# Exploring a minibinder against a Flavobacteriales carboxypeptidase regulatory-like domain

A proline, its rigid ring following two glycines, marks the binding site on this carboxypeptidase regulatory-like domain-containing protein from Flavobacteriales. The surrounding strands and loops offer a mix of aromatic, polar and charged side chains.

Target sequence: MSQNSCEPQYISNSRVYAEGNISSVERADIAVKLFADDILISETVTNRDGNFALGGPGTSGEKTLYFNRKIISFNTSNKDCSLSYDSLSIILPAKNTSYKFPQIVLEQ

Starting binder, 75 residues: MKKRKRKYEPLDDEILEEIVEDVEEYSKKSGIFFHTAMSLVYAFLFMMEKKGELELSDEEWEKVYQFYLKLKKKQ

Predicted structure:
Amino acid sequence: MSQNSCEPQYISNSRVYAEGNISSVERADIAVKLFADDILISETVTNRDGNFALGGPGTSGEKTLYFNRKIISFNTSNKDCSLSYDSLSIILPAKNTSYKFPQIVLEQ
Amino acid sequence: MKKRKRKYEPLDDEILEEIVEDVEEYSKKSGIFFHTAMSLVYAFLFMMEKKGELELSDEEWEKVYQFYLKLKKKQ
Repeated sequence: MSQNSCEPQYISNSRVYAEGNISSVERADIAVKLFADDILISETVTNRDGNFALGGPGTSGEKTLYFNRKIISFNTSNKDCSLSYDSLSIILPAKNTSYKFPQIVLEQ
Repeated sequence: MKKRKRKYEPLDDEILEEIVEDVEEYSKKSGIFFHTAMSLVYAFLFMMEKKGELELSDEEWEKVYQFYLKLKKKQ
């Protein structure tokens, strides 16, 4: 399997971190994926309480935190996080390195 | 007063393998896939920095990055 010109611009001495809780009825074993420029850079699954944490190398652009289910709502103290056009991901502005989402509600 | 020694110091190959073992234990408790353990290494180290337990240099983060690439390639 080959990776080509679509690789994100990694910042090798930097890092990104995201954590949160899925508060929906279906909250366990939900895949959570972190993408930069459509390239998967980190992934995890929620535990039985809906908690997740993931991190990876820093990148120069926006990142997306993808849940493969429509997001009804989320809370965060991070400014400028927004819902993607299709509501399947949270867009993470490049200016931050740490993101916290204490409550994420997914469509069931 | 200044910390003379931090946990996981120095961040060399031997210590990175120790971190992997700690992350594997974390993965068991959290239910996260083993292959996503590299994600947890980043998250784990970042969390420790936030708590004041670690302060990694740019060179040390570069070593974490190289280790990430190595593990990602195995995937």

All structures here were computed, and every reported effect on binding came from calculation rather than experiment.

In the starting model, a binder loop lay along the target's Ser42, Glu43 and Val45. The binder's second helix crossed Arg15, Tyr17 and the stretch from Leu54 to Pro57, while its third helix reached Tyr10, Ser12 and Asn13. Each mutant was built from, and compared with, the best design so far.

## Tyr42Phe

Modelled with the target, the Tyr42Phe mutant appeared to be a much weaker binder. The binder's Tyr42 had rested against the target's Arg15, Gly55, Gly56 and Pro57, but with phenylalanine no reliable complex emerged. Only a hydroxyl had been removed, which suggested that polarity mattered here, although the tyrosine had shown no hydrogen bond to the target.

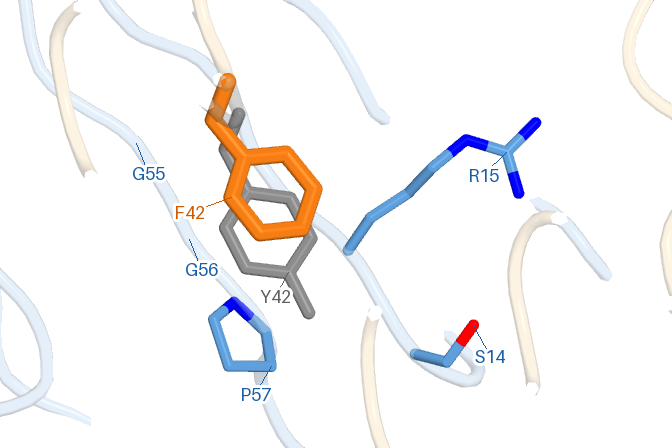
Tyr42Phe, with the old side chain in gray, the new one in orange and the target's Arg15, Gly55, Gly56 and Pro57 in blue. Only one of the repeated predictions is pictured each time, with dashes for its possible hydrogen bonds; the text goes by what most predictions agree on, which may be fewer bonds.

## Tyr65Phe

Scoring Tyr65Phe suggested better binding, and it became the best design so far. The binder's Tyr65 had touched the target's Tyr10, Ser12 and Pro57, and phenylalanine kept Tyr10 and Pro57. Binder Leu69 also reached Tyr10, while Trp61 left target Asn13 and Glu62 lost its hydrogen bond to target Ser12. A plain hydrocarbon ring may suit the two target rings better, since it has no hydroxyl to strip of water.

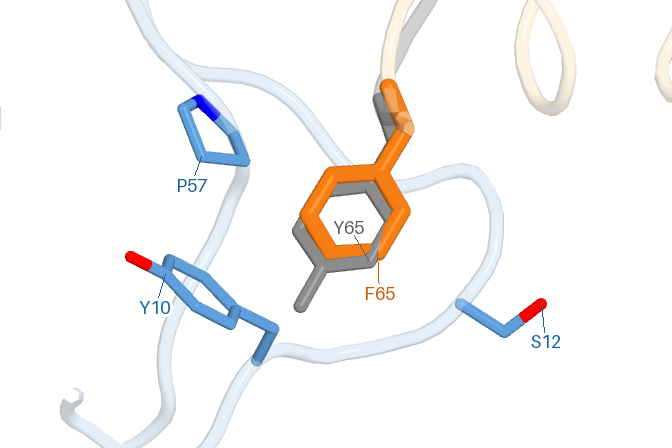
Tyr65Phe beside the target's Tyr10, Ser12 and Pro57.

## Trp61Phe and Phe65Tyr

With Trp61Phe and Phe65Tyr, binding was expected to fall sharply. The binder's Trp61 had lain against target Arg15, and its Phe65 against Tyr10 and Pro57; the mutant could not be placed with confidence. Tyrosine at 65 had been workable in the starting design, so suspicion fell on the smaller ring at 61, though that mutation was not tested alone.

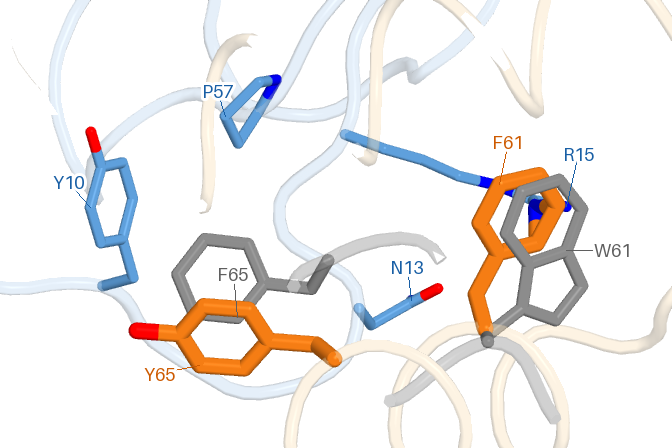
Trp61Phe and Phe65Tyr with the target's Tyr10, Asn13, Arg15 and Pro57.

## Ser39Ala, Phe65Tyr and Lys72Tyr

Combining Ser39Ala, Phe65Tyr and Lys72Tyr likely weakened engagement with the target greatly, and no dependable model formed. The binder's Ser39 had hydrogen-bonded to target Ser42 and the Glu43 backbone. Its Lys72 had made a salt bridge with target Glu7 and a hydrogen bond to the Leu40 backbone. Alanine lacks the hydroxyl and tyrosine the charge, but neither effect could be separated from the reversion at 65.

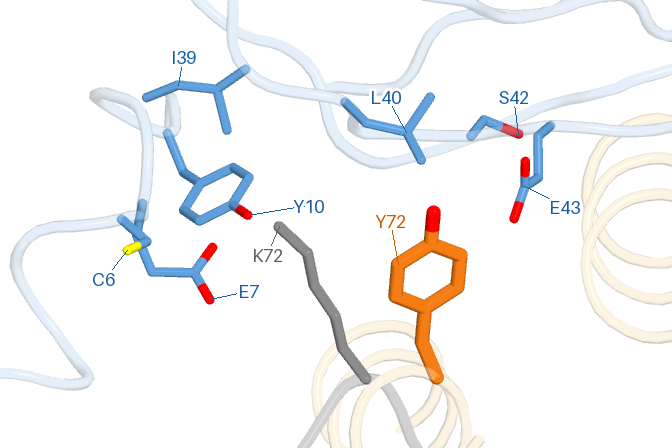
Lys72Tyr, laid onto the earlier design's pose, near the target's Glu7, Tyr10 and Leu40.

## Tyr42Ala

When evaluated, Tyr42Ala severely hurt predicted binding, and the binder found no convincing position. A methyl group presumably could not cover the target surface that tyrosine had spanned, from Arg15 to Gly55, Gly56 and Pro57. Glycines leave backbone exposed, and a flat ring can lie closely against it.

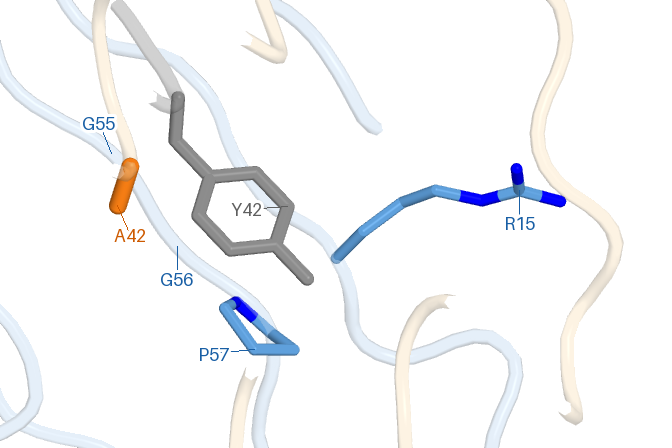
Tyr42Ala facing the target's Arg15, Gly55, Gly56 and Pro57.

## Lys72Glu

The Lys72Glu mutant looked far weaker in modelling, with no trustworthy bound arrangement. The binder's lysine had paired with target Glu7 and donated a hydrogen bond to the Leu40 backbone. Glutamate could do neither, and probably repelled Glu7.

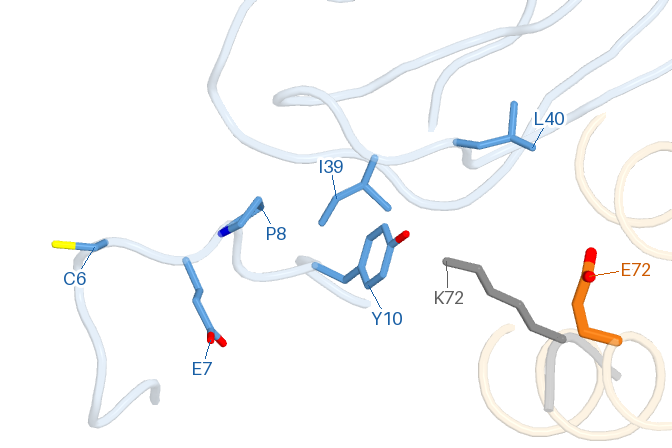
Lys72Glu near the target's Glu7, Tyr10 and Leu40.

## His35Phe, Tyr42His and Phe46His

Calculations on His35Phe, Tyr42His and Phe46His pointed to better binding, and all three were carried forward. The binder's His35 had only grazed target Glu43 and Val45. Phe35 settled against Glu43, Thr44 and Val45 and made a backbone-to-backbone hydrogen bond with Glu43. Binder His42 kept target Gly56 and Pro57 but gave up Arg15 and Gly55, while His46 preserved the packing on Arg15, Val16 and Tyr17.

Elsewhere, binder Phe34 gained target Ala53 and Leu54, and binder Ala43 gained Gly55. The binder's Ser39 and Tyr68 lost hydrogen bonds to the target backbone, and its Lys50 no longer sat close to the like-charged target Lys100. A better-seated loop was a plausible explanation, though no single mutation could be credited. Histidine at 42, like tyrosine, offered both a ring and polarity.

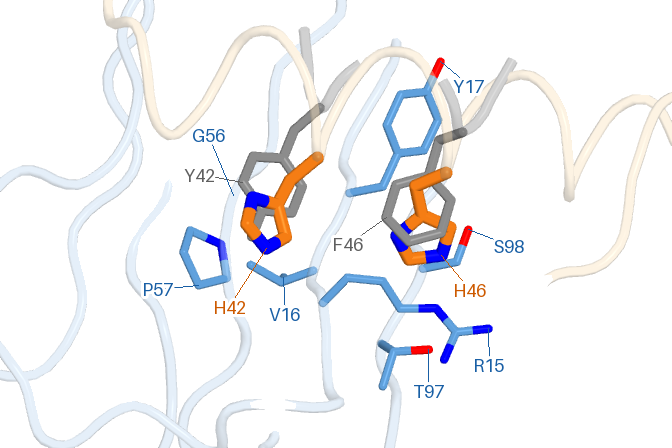
Phe46His and Tyr42His with the target's Arg15, Val16, Tyr17, Gly56 and Pro57.

## Phe65Asn and Tyr68Arg

Once Phe65Asn and Tyr68Arg were introduced, expected binding dropped steeply and the complex became uncertain. Both binder rings had leaned on target Tyr10, with Phe65 also touching Ser12 and Pro57. A small amide and a flexible, charged chain probably could not replace that aromatic packing.

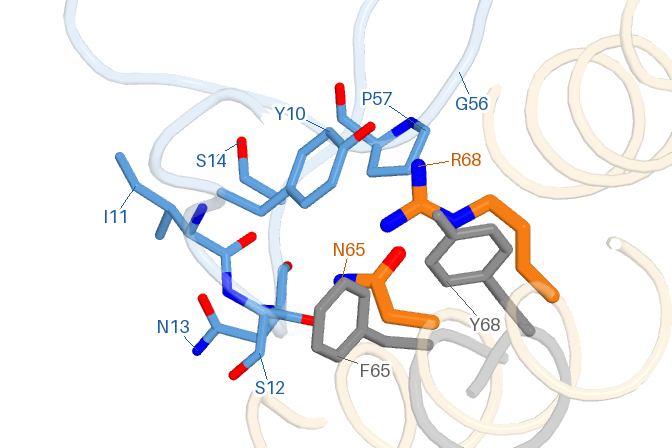
Phe65Asn and Tyr68Arg, laid onto the earlier design's pose, by the target's Tyr10, Ser12 and Pro57.

## Lys50Glu and Glu62Asn

With Lys50Glu and Glu62Asn, engagement likely strengthened, and this mutant became the best design so far. The binder's Lys50 had lain against target Tyr17 and Ser98. Glu50 kept Tyr17, hydrogen-bonded to Ser98 and formed a salt bridge with target Lys100. Binder Asn62 retained the hydrogen bond to target Ser12 but lost the packing there. The new charge pair seemed the likelier source of the gain, although the mutations were not separated.

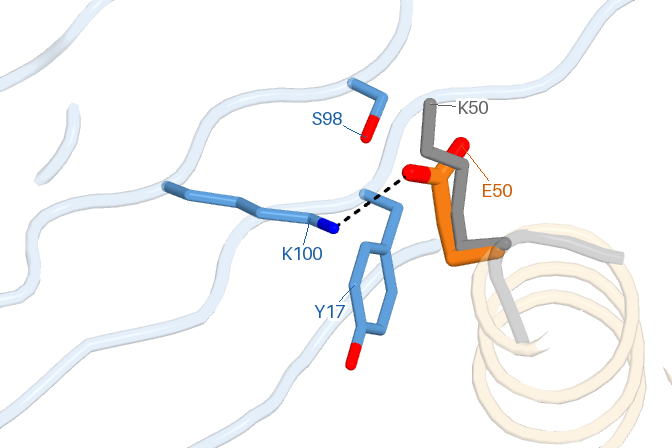
Lys50Glu with the target's Tyr17, Ser98 and Lys100.

## Leu16Met and Met47Gln

Evaluation of Leu16Met with Met47Gln predicted great harm to binding and gave no reliable complex. The binder's Met47 had rested on target Tyr17, a ring that may prefer a nonpolar neighbor to an amide. Binder Leu16 had no lasting target contact, so any effect from it was presumably indirect.

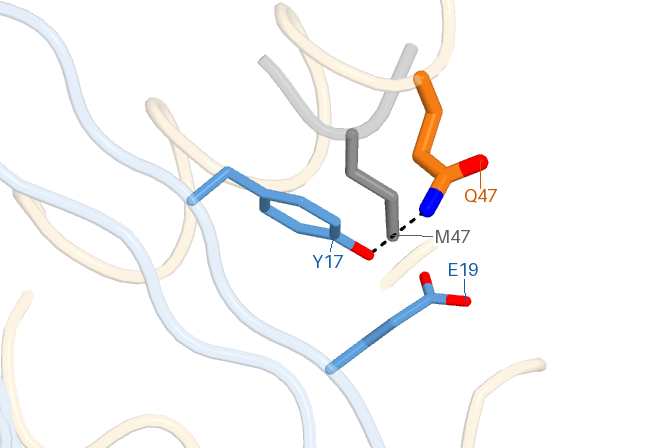
Met47Gln near the target's Tyr17 and Glu19.

## Met47Gln, Lys63Arg and Phe65Tyr

The mutant carrying Met47Gln, Lys63Arg and Phe65Tyr was modelled as a far weaker binder. The binder shifted: position 47 left target Tyr17, position 65 left Tyr10, Ser12 and Pro57, and position 63 remained out of contact. Its His42 and His46 gained contacts, but its Phe34, Phe35 and Thr36 each lost some. Adding polarity at two packing positions may have unseated it.

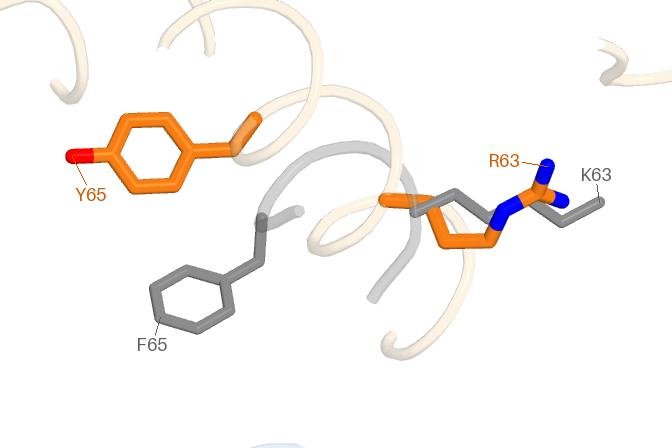
Phe65Tyr and Lys63Arg, with the old binder laid onto the new pose and no target residue near enough to draw.

## Thr36Val

Scoring Thr36Val suggested much poorer binding. The binder's threonine had packed against target Ile41 and Ser42 and hydrogen-bonded to the Glu43 backbone; valine only packed against Glu43. The binder moved, and despite some new contacts, its Ser30 lost target Asn47 and its Ile32 lost Asn51 and Phe52. Valine has nearly the shape of threonine but no hydroxyl, so that hydrogen bond probably helped hold the loop in register.

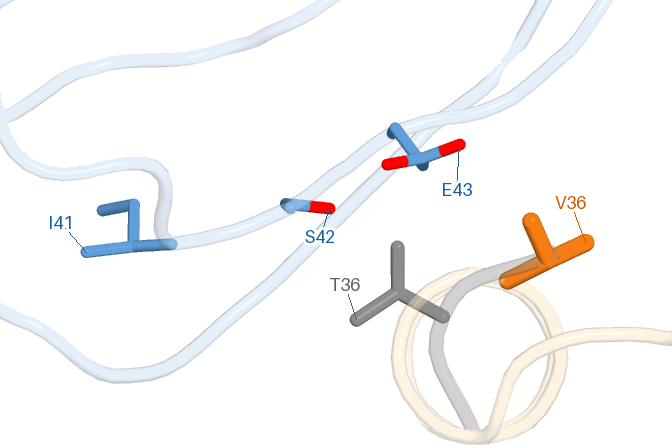
Thr36Val beside the target's Ile41, Ser42 and Glu43.

## Lys72Glu in the updated binder

With Lys72Glu placed in the best design so far, binding was expected to decrease greatly. The salt bridge to target Glu7 vanished and the glutamate found no stable partner. Binder Thr36 also lost its contacts with target Ser42 and the Glu43 backbone. The same outcome in two backgrounds supported a preference for positive charge here.

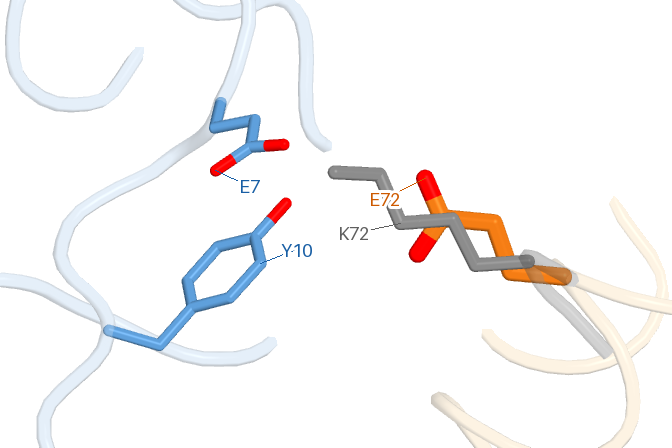
Lys72Glu with the target's Glu7 and Tyr10.

## Ile32Ser, Trp61Asp and Phe65Asn

Engagement likely faded markedly with Ile32Ser, Trp61Asp and Phe65Asn. The binder's Ile32 had covered target Asn51, Phe52 and Ala53, whereas serine merely brushed Glu43. Binder Asp61 kept target Asn13 and formed a salt bridge with Arg15. Binder Asn65 kept Pro57 and hydrogen-bonded to the Ser12 and Ser14 backbone, but lost Tyr10. The binder shifted and its loop contacts rearranged. The new polar bonds apparently could not repay the loss of large hydrophobic side chains.

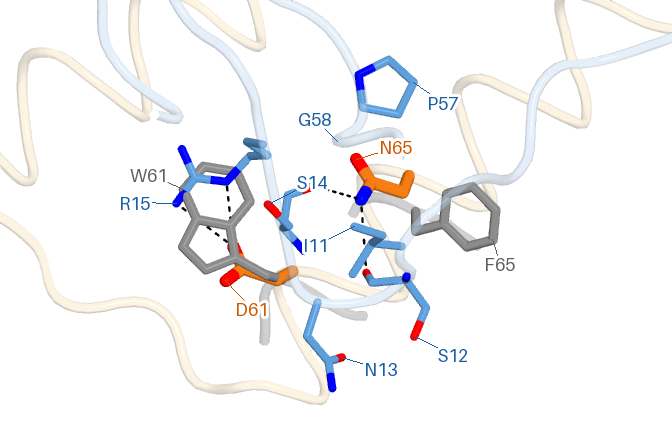
Phe65Asn and Trp61Asp among the target's Ser12, Asn13, Ser14, Arg15 and Pro57.

## Phe35Leu, His42Asn and Trp61Glu

Assessed together, Phe35Leu, His42Asn and Trp61Glu badly hurt predicted binding and left no credible complex. The binder lost rings that had covered target Glu43 to Val45, Gly56 and Pro57, and Asn13 and Arg15, respectively. Reduced flat packing surface was a reasonable inference, but each mutation's share was unknown.

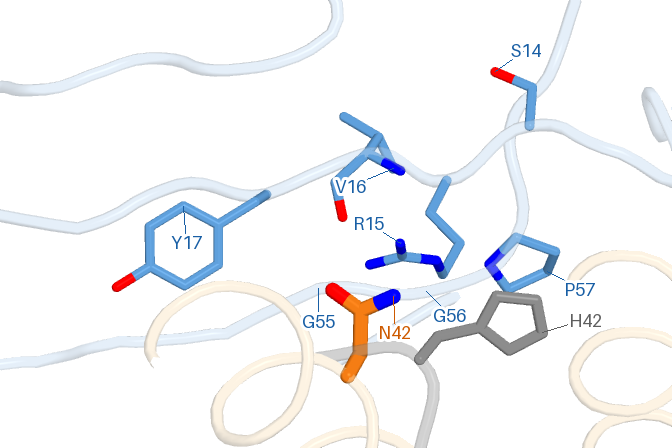
His42Asn near the target's Arg15, Gly55, Gly56 and Pro57.

## Ser30Glu and Met47Gln

In complex with the target, the Ser30Glu and Met47Gln mutant was predicted to bind much more weakly. Binder Gln47 still packed on target Tyr17 and added a hydrogen bond to it. However, Glu30 lost the backbone hydrogen bond that Ser30 had made with target Asn47, and binder Ile32 let go of Asn51, Phe52 and Ala53. Loop disruption may have been responsible, though Gln47 had appeared in other weakened mutants too.

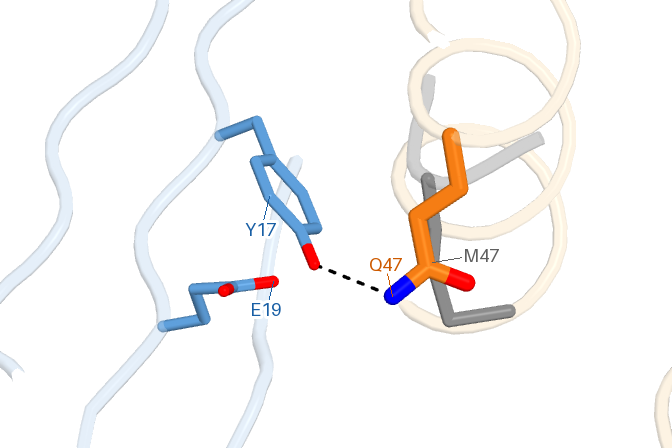
Met47Gln beside the target's Tyr17 and Glu19.

## Arg6Lys and Leu71Arg

Calculations on Arg6Lys with Leu71Arg indicated far poorer binding. Neither binder position held a target contact before or after. Even so, the binder's Ser30, Ile32 and Phe34 lost target Asn47, Ala53 and Leu54, respectively, while its Ser39 gained a hydrogen bond to target Ser42. The contacts did not explain how the mutations caused this.

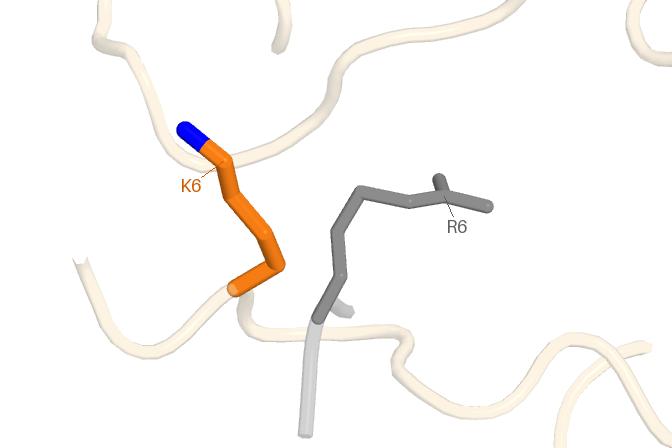
Arg6Lys, with no target residue close enough to be shown.

## What the predictions favor

The best design overall carried His35Phe, Tyr42His, Phe46His, Lys50Glu, Glu62Asn and Tyr65Phe. Its interface was modelled confidently, and it was predicted to bind far better than the starting design.

Final binder: MKKRKRKYEPLDDEILEEIVEDVEEYSKKSGIFFFTAMSLVHAFLHMMEEKGELELSDEEWNKVFQFYLKLKKKQ

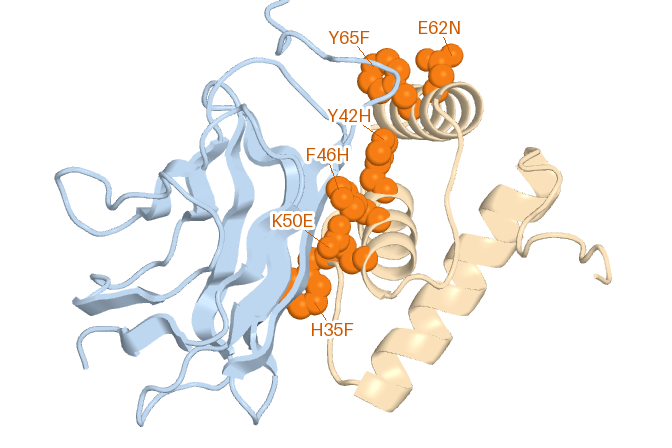
The final complex, with the target in pale blue, the binder in pale orange and side chains that differ from the start as orange spheres.

Along the target's Ile41 to Val45 and Asn51 to Leu54, the predictions favored a closely seated binder loop. It had hydrophobic side chains at 32, 34 and 35, backbone hydrogen bonds from 30, 33 and 35, and hydroxyls at 36 and 39. Of these, Thr36 had the most direct support.

Over the target's Gly56 and Pro57, they favored a polar ring at binder position 42, either tyrosine or histidine. Binder Phe65 and Tyr68 covered target Tyr10 and Pro57, Trp61 covered Asn13 and Arg15, and His46 and Met47 lay on Tyr17. Complementary charges completed the interface, with binder Glu49, Glu50 and Lys72 meeting target Arg15, Lys100 and Glu7, respectively.

The clearest things to avoid were phenylalanine or alanine at binder position 42, valine at 36 and negative charge at 72. The predictions also disfavored combinations that traded large hydrophobic side chains for polar ones, even when new hydrogen bonds or salt bridges appeared.